# Shaping a minibinder against RecR

The target is the bacterial recombination protein RecR.

Target sequence: MNAYPQSIIKLMNEFGKMPGIGQKTAERLACYILKQPVEEAMQLAYAIRDVKKFIKTCSICFNVSEKDPCHICSNTQRDNSVICVIEQLADLLTIEKTGKYNGLYHVLQGHISPLDGISPESLTIEGLLQRVKSNHVEEVILATNLNMEGDATALYIHKQLHSLGVRVTRLARGLPTGSYLEYANTAIVSDAISGRNEMRSS

Starting binder: GSTAWLEFWMDYAYNRGREAYREWKRNRGTGAGREYARLTREYYDYHRRVYALYRKESSDQAKIRFYRRKLDELERFAREVSQ

Modelled complex:
């Protein structure tokens, strides 16, 4: 089936380990690398090496960073009384792009999933509890994904925080801007109705 | 002990499954009803699979029976919404 030399097969296999990359895509990527000048191909290798060499986990928020504490935790212009709890680095980047949030983060590095063998102890939840206990934290925003695992993880964390007296909030559900009610998914409309806000007089 | 987090998940799945079942009853014959039926089946399946893990890990027979009863209730809901 594969007529490729062993080194190309190995490269295909390594690409194929990546999420969302099937055998056909892995072959295409490997062939792309084969056709590149060696100097250009090695830029990918150096990038992989540098990620593995320089990236650390922030000891405060468990963010991915080259410095410890990370640039967010060490930024004194940020509101250190608010912690936004997220599942992964991509969530952090999404929230930062809005320009709407000026607090700190806590990265769980996943969500609780008994079926996948992901217990609360394998996440950074204990670190979050210690941060809230040891610092003056006024609000914890539970920004896990709005799905079954994310909601259950948020509820679990909320229960763990209950005795600490901190204000705990959850990301709001709602209709996207530009939505037509007639065409909206029924579950989305139900969430929007349940989470409706009083209009402010001022 | 080490099984408390499985108990949490079964409690979560039961509560959400029961809510979905109640919404299905309210919305029978509509697109919303079909979605709530799907959710009812999902929460039943999730509870069932977590219960299987719980039986392996737990030695508390009273809690095993308690969660079995909740599973049986969710099973009835799942059968009903699937008719």
């Amino acid at each position: 089936m594969n007529a490729y030399p062993q080194s190309i097969i190995k490269l295909m296999n390594e690409f194929g380990k990546m999420p969302g990359i099937g055998q056909k895509t892995a072959e295409r990527l490997a062939c792309y690398i084969l056709k590149q000048p060696v100097e250009e191909a090695m830029q990918l290798a150096y990038a992989i090496r540098d990620v593995k060499k320089f990236i650390k986990t922030c000891s405060i928020c468990f963010n991915v960073s080259e410095k410890d504490p990370c640039h967010i935790c060490s930024n004194t212009q940020r509101d250190n009384s608010v912690i936004c709890v997220i599942e992964q680095l991509a969530d952090l980047l999404t929230i930062e792009k809005t320009g709407k949030y000026n607090g700190l983060y806590h990265v769980l590095q996943g969500h609780i999933s008994p079926l996948d063998g992901i217990s609360p102890e394998s996440l950074t939840i204990e670190g979050l509890l210690q941060r809230v206990k040891s610092n003056h934290v006024e609000e914890v925003i539970l920004a896990t994904n709005l799905n079954m695992e994310g909601d259950a993880t948020a509820l679990y964390i909320h229960k763990q925080l209950h005795s600490l007296g901190v204000r705990v909030t959850r990301l709001a559900r709602g209709l996207p801007t530009g939505s037509y009610l007639e065409y909206a998914n029924t579950a989305i409309v139900s969430d929007a109705i349940s989470g409706r806000n009083e209009m402010r007089s001022s | 002990g080490s099984t408390a987090w499985l108990e949490f998940w079964m409690d979560y799945a039961y509560n959400r499954g029961r809510e979905a079942y109640r919404e299905w009853k309210r919305n029978r014959g509509t697109g919303a009803g079909r979605e709530y039926a799907r959710l009812t089946r999902e929460y039943y399946d999730y509870h069932r699979r977590v219960y299987a893990l719980y039986r392996k890990e737990s030695s508390d027979q009273a809690k095993i029976r308690f969660y079995r009863r909740k599973l049986d209730e969710l099973e009835r809901f799942a059968r009903e919404v699937s008719q």

All structures and binding effects here are computed predictions, and experiments might show something different.

## Around the target's P114 and L115

Problem: What does L53I, on the binder's second helix, do?

Solution: It ranks higher and becomes the working design. Leucine rests against the target's P114, while isoleucine meets neighboring L115. Branching closer to the backbone may suit this nonpolar patch better.

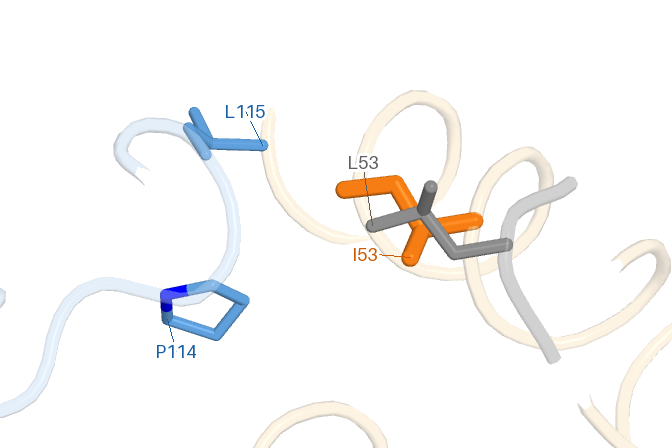
L53I beside target P114 and L115, with the old side chain gray, the new one orange and target residues blue. Here and below, any dashes link polar atoms that lie close in one sampled model; a bond that most other predictions lack is treated as absent in the text.

Problem: How does Y46V, on the same helix, fare?

Solution: Predicted binding is about the same, so tyrosine stays. Valine keeps the contact with target M148 but gives up L115, as does binder I53. New contacts from binder F8 and Y12 to target A152 and D151, respectively, may compensate.

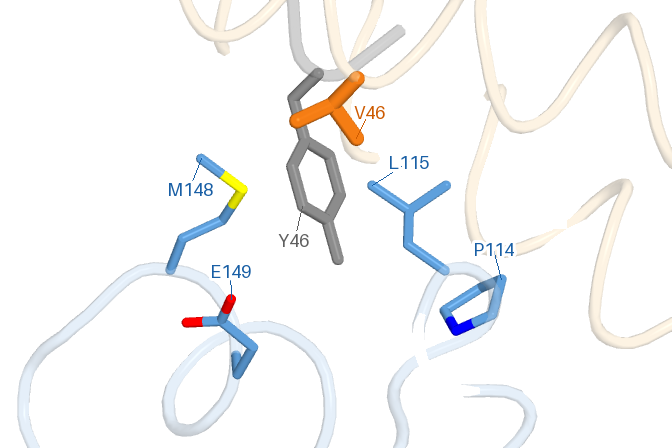
Y46V with target P114, L115, M148 and E149.

Problem: What happens with L6I on the binder's first helix?

Solution: Predicted binding is stronger, and the mutation is kept. Leucine touches target P114, yet isoleucine has no steady partner, so the benefit may be indirect. Binder W9 trades target E149 for Y156, and binder V50 picks up target L115.

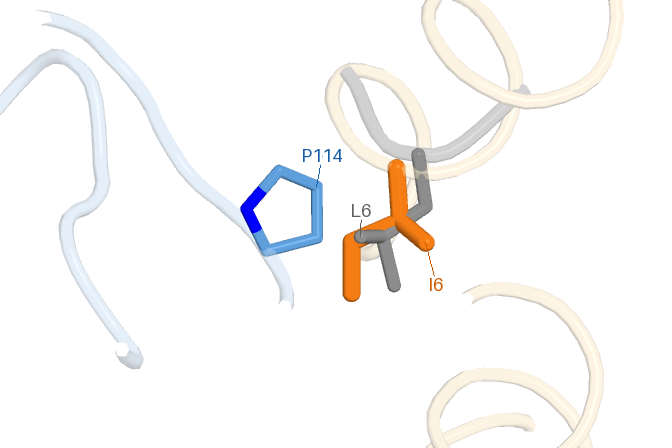
L6I near target P114.

## Along the binder's second helix

Problem: Does shrinking a side chain with Y36S matter?

Solution: The ranking hardly moves, and Y36 remains. Tyrosine only grazes target S190, and serine makes no lasting contact, so there is probably little to lose. Nearby, binder E35 gains a contact with target A187.

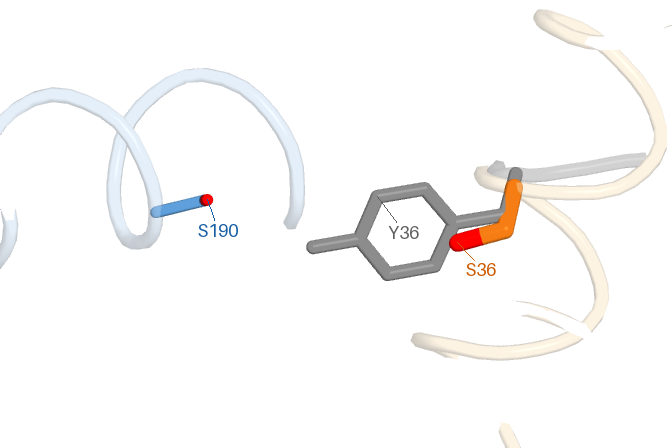
Y36S near target S190.

Problem: How does a small, polar residue do in I53S?

Solution: This design ranks lower. Isoleucine leans on target L115, whereas serine has no consistent contact with RecR. A short side chain ending in a hydroxyl is probably a poor substitute beside a greasy leucine.

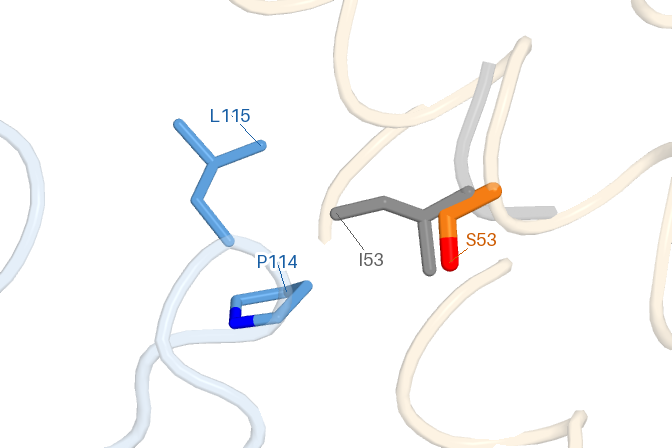
I53S with target P114 and L115.

Problem: What about a large aromatic residue there, I53W?

Solution: It is predicted to bind far worse, so I53 stays. Tryptophan loses target L115 and only brushes P114. Binder W9 also parts from target Y156, and binder Y46 loses a hydrogen bond to target E149, suggesting that the bulky ring disturbs the wider fit.

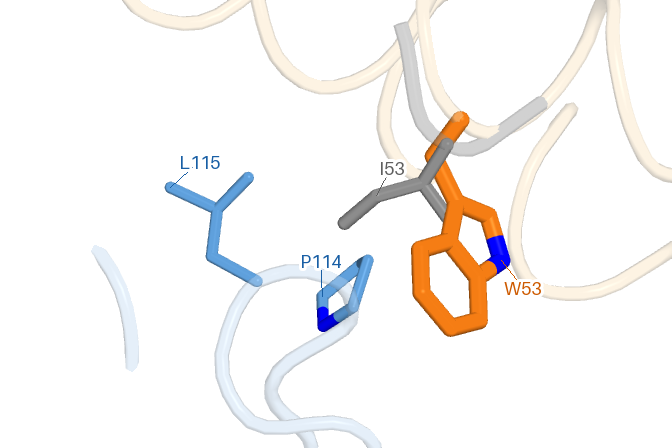
I53W with target P114 and L115.

## Facing the target helix around A152 and Y156

Problem: What comes of F8W on the binder's first helix?

Solution: The mutation is computed to be unfavorable and is dropped. Tryptophan keeps phenylalanine's contacts with target L155, Y156 and K159 and adds A152. However, binder W9 loses target T153 and Y156, so the larger ring may gain ground at its neighbor's expense.

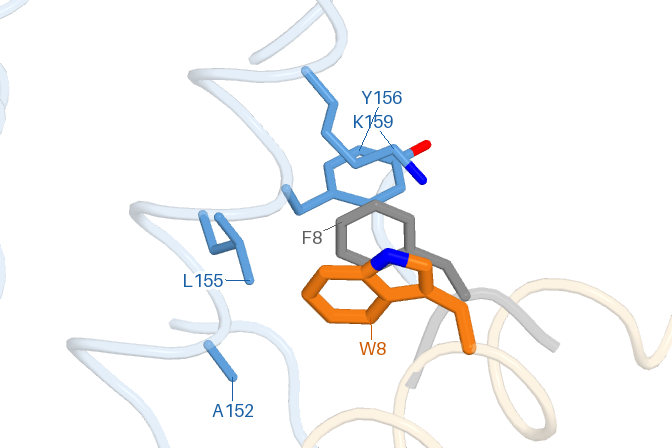
F8W with target A152, L155, Y156 and K159.

Problem: How does W9M, one position along, compare?

Solution: It ranks far higher and joins the working design. Methionine retains target I112, P114 and A152 while giving up T153 and Y156. Elsewhere, binder Y12 meets target D151, binder A32 meets target T186, and binder E35 hydrogen bonds to target N185. A slimmer, flexible hydrophobic side chain may let both helices settle more comfortably.

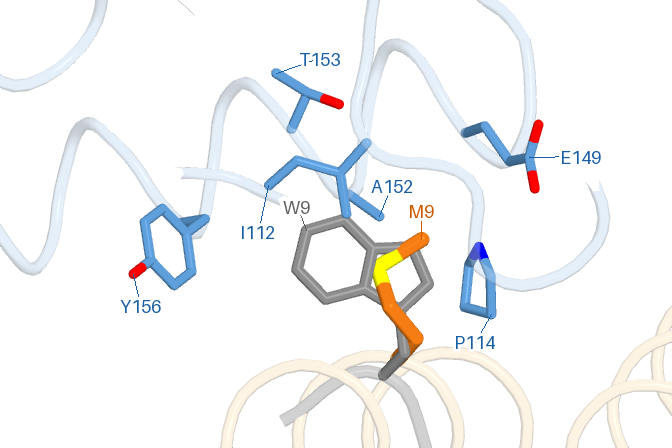
W9M among target I112, P114, E149, A152, T153 and Y156.

Problem: With M9 in the binder, what does F8I do?

Solution: Predicted binding is much weaker, and F8 stays. Isoleucine reaches target Y156 and K159 but misses L155. The binder's A32 contact and E35 hydrogen bond also disappear, though other contacts form, including a hydrogen bond from binder Y12 to target D151. Together with F8W, this suggests that a single flat ring fits this spot well.

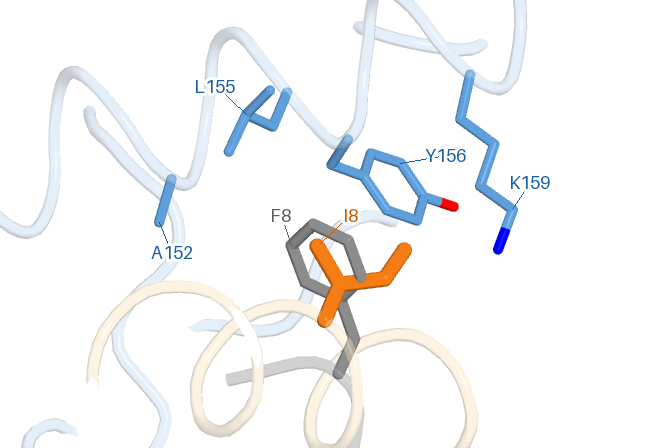
F8I with target A152, L155, Y156 and K159.

## Beside the target's M148

Problem: What is the effect of Y46A on the second helix?

Solution: The design ranks far lower and is set aside. Tyrosine lies against target L115, M148 and E149 and hydrogen bonds to E149. Alanine keeps only M148, and binder V50 loses target L115 too. Since valine is tolerated in an earlier background, too little hydrophobic bulk is a likelier cause than the missing hydroxyl alone.

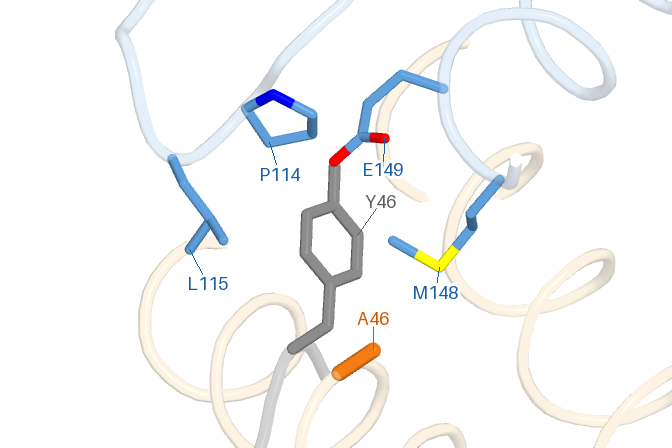
Y46A with target P114, L115, M148 and E149.

Problem: Does removing a charge with E42M, a turn away, change things?

Solution: It is computed to be roughly neutral, so E42 is retained. Both side chains touch target M148, apparently without needing a particular charge. New contacts between binder E35 and target A187, and between binder Y36 and target S190, bring no clear advantage.

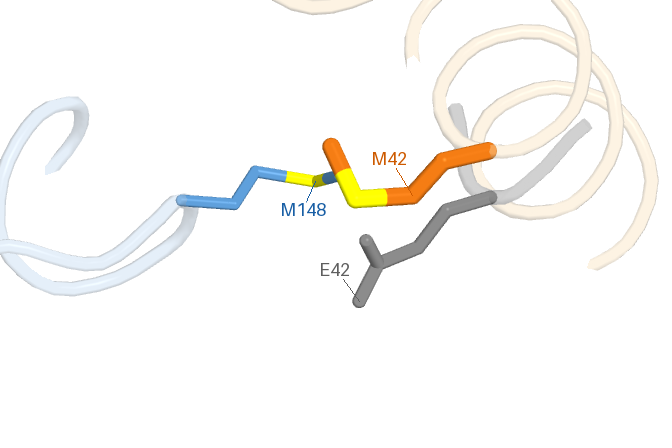
E42M beside target M148.

## Across the second helix, from target P114 to T186

Problem: How does trimming one carbon with I53V play out?

Solution: Predicted binding is essentially unchanged, and I53 stays. Isoleucine now sits against both target P114 and L115, which valine only skims. The shared branched, nonpolar shape seems to be enough.

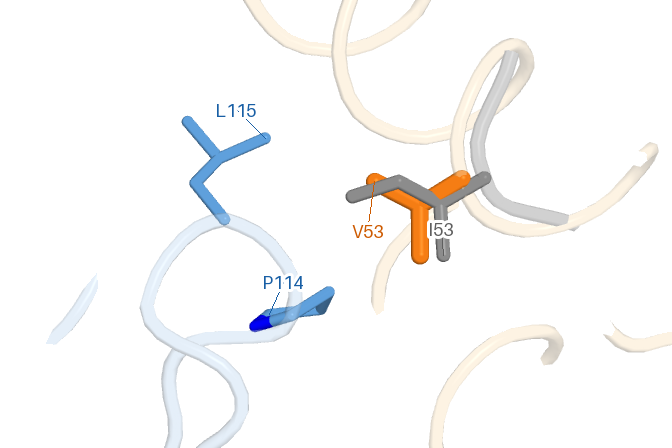
I53V with target P114 and L115.

Problem: What does adding a charge with A32E do?

Solution: It ranks about level and is not carried forward. Glutamate touches target T186 just as alanine does, suggesting room at this end of the helix. Binder Y36 gains a hydrogen bond to target S190 while binder E35 loses its bond to target N185, perhaps an even trade.

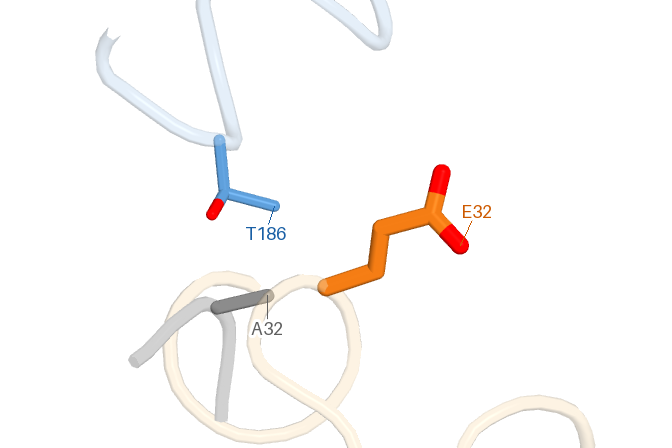
A32E beside target T186.

Problem: How does a longer side chain fare in V50M?

Solution: It is computed to be highly unfavorable, so V50 remains. Both residues contact target P114 and L115. Binder E35 loses its hydrogen bond to target N185, but that also happens without penalty in A32E. The contacts do not explain the drop, though methionine may be too long for this space.

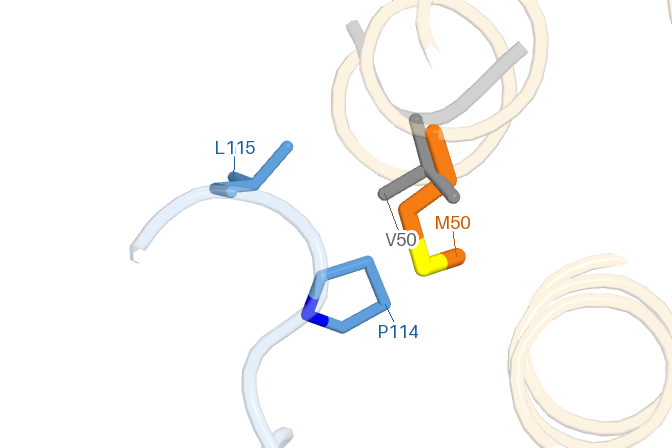
V50M with target P114 and L115.

Problem: What follows from enlarging a ring with Y43W?

Solution: The design is predicted to bind about equally well, and Y43 is kept. Either ring rests on target M148. Farther off, the binder exchanges contacts with target N185 and T186 for ones with A187 and S190.

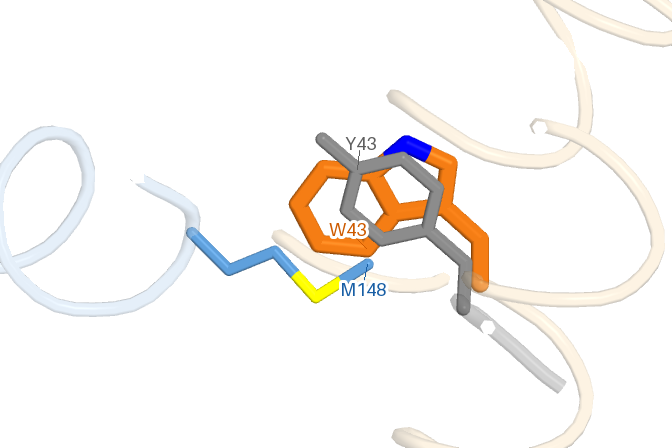
Y43W beside target M148.

Problem: Does moving a branch point with L39I make a difference?

Solution: The ranking holds steady, and L39 stays. Neither side chain makes a persistent contact with RecR, which fits the lack of an effect.

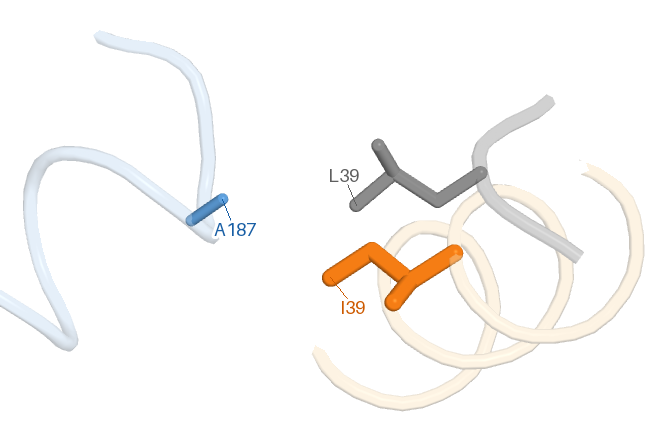
L39I near target A187.

## What RecR wants from a binder

The best design overall carries L6I/W9M/L53I. It ranks far higher than the start, and its interface is predicted with confidence.

Final binder: GSTAWIEFMMDYAYNRGREAYREWKRNRGTGAGREYARLTREYYDYHRRVYAIYRKESSDQAKIRFYRRKLDELERFAREVSQ

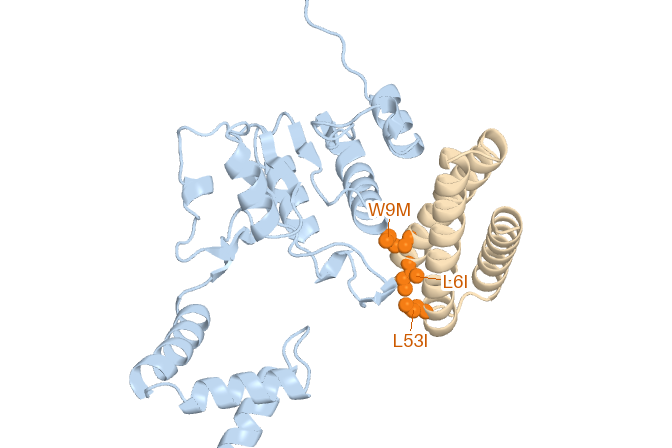
The final complex, with RecR pale blue, the binder pale orange and the L6I/W9M/L53I side chains as orange spheres.

The predictions favor a mostly hydrophobic face covering the target's P114/L115 patch and its helix from M148 to K159. On the binder's first helix, they prefer phenylalanine at 8 to tryptophan or isoleucine, methionine at 9 to tryptophan, and isoleucine at 6 to leucine. Binder W5 and Y12 also make broad contacts, though no mutation tests them.

On the second helix, the predictions favor valine at 50, a compact branched residue such as isoleucine or valine at 53, and more bulk than alanine at 46, where tyrosine also offers a hydrogen bond. The substitutions tried at binder positions 32, 36, 39, 42 and 43 make little difference.

The changes to avoid, by these predictions, are those that strip away central packing (F8I, Y46A, I53S) or add bulk where space appears limited (F8W, V50M, I53W).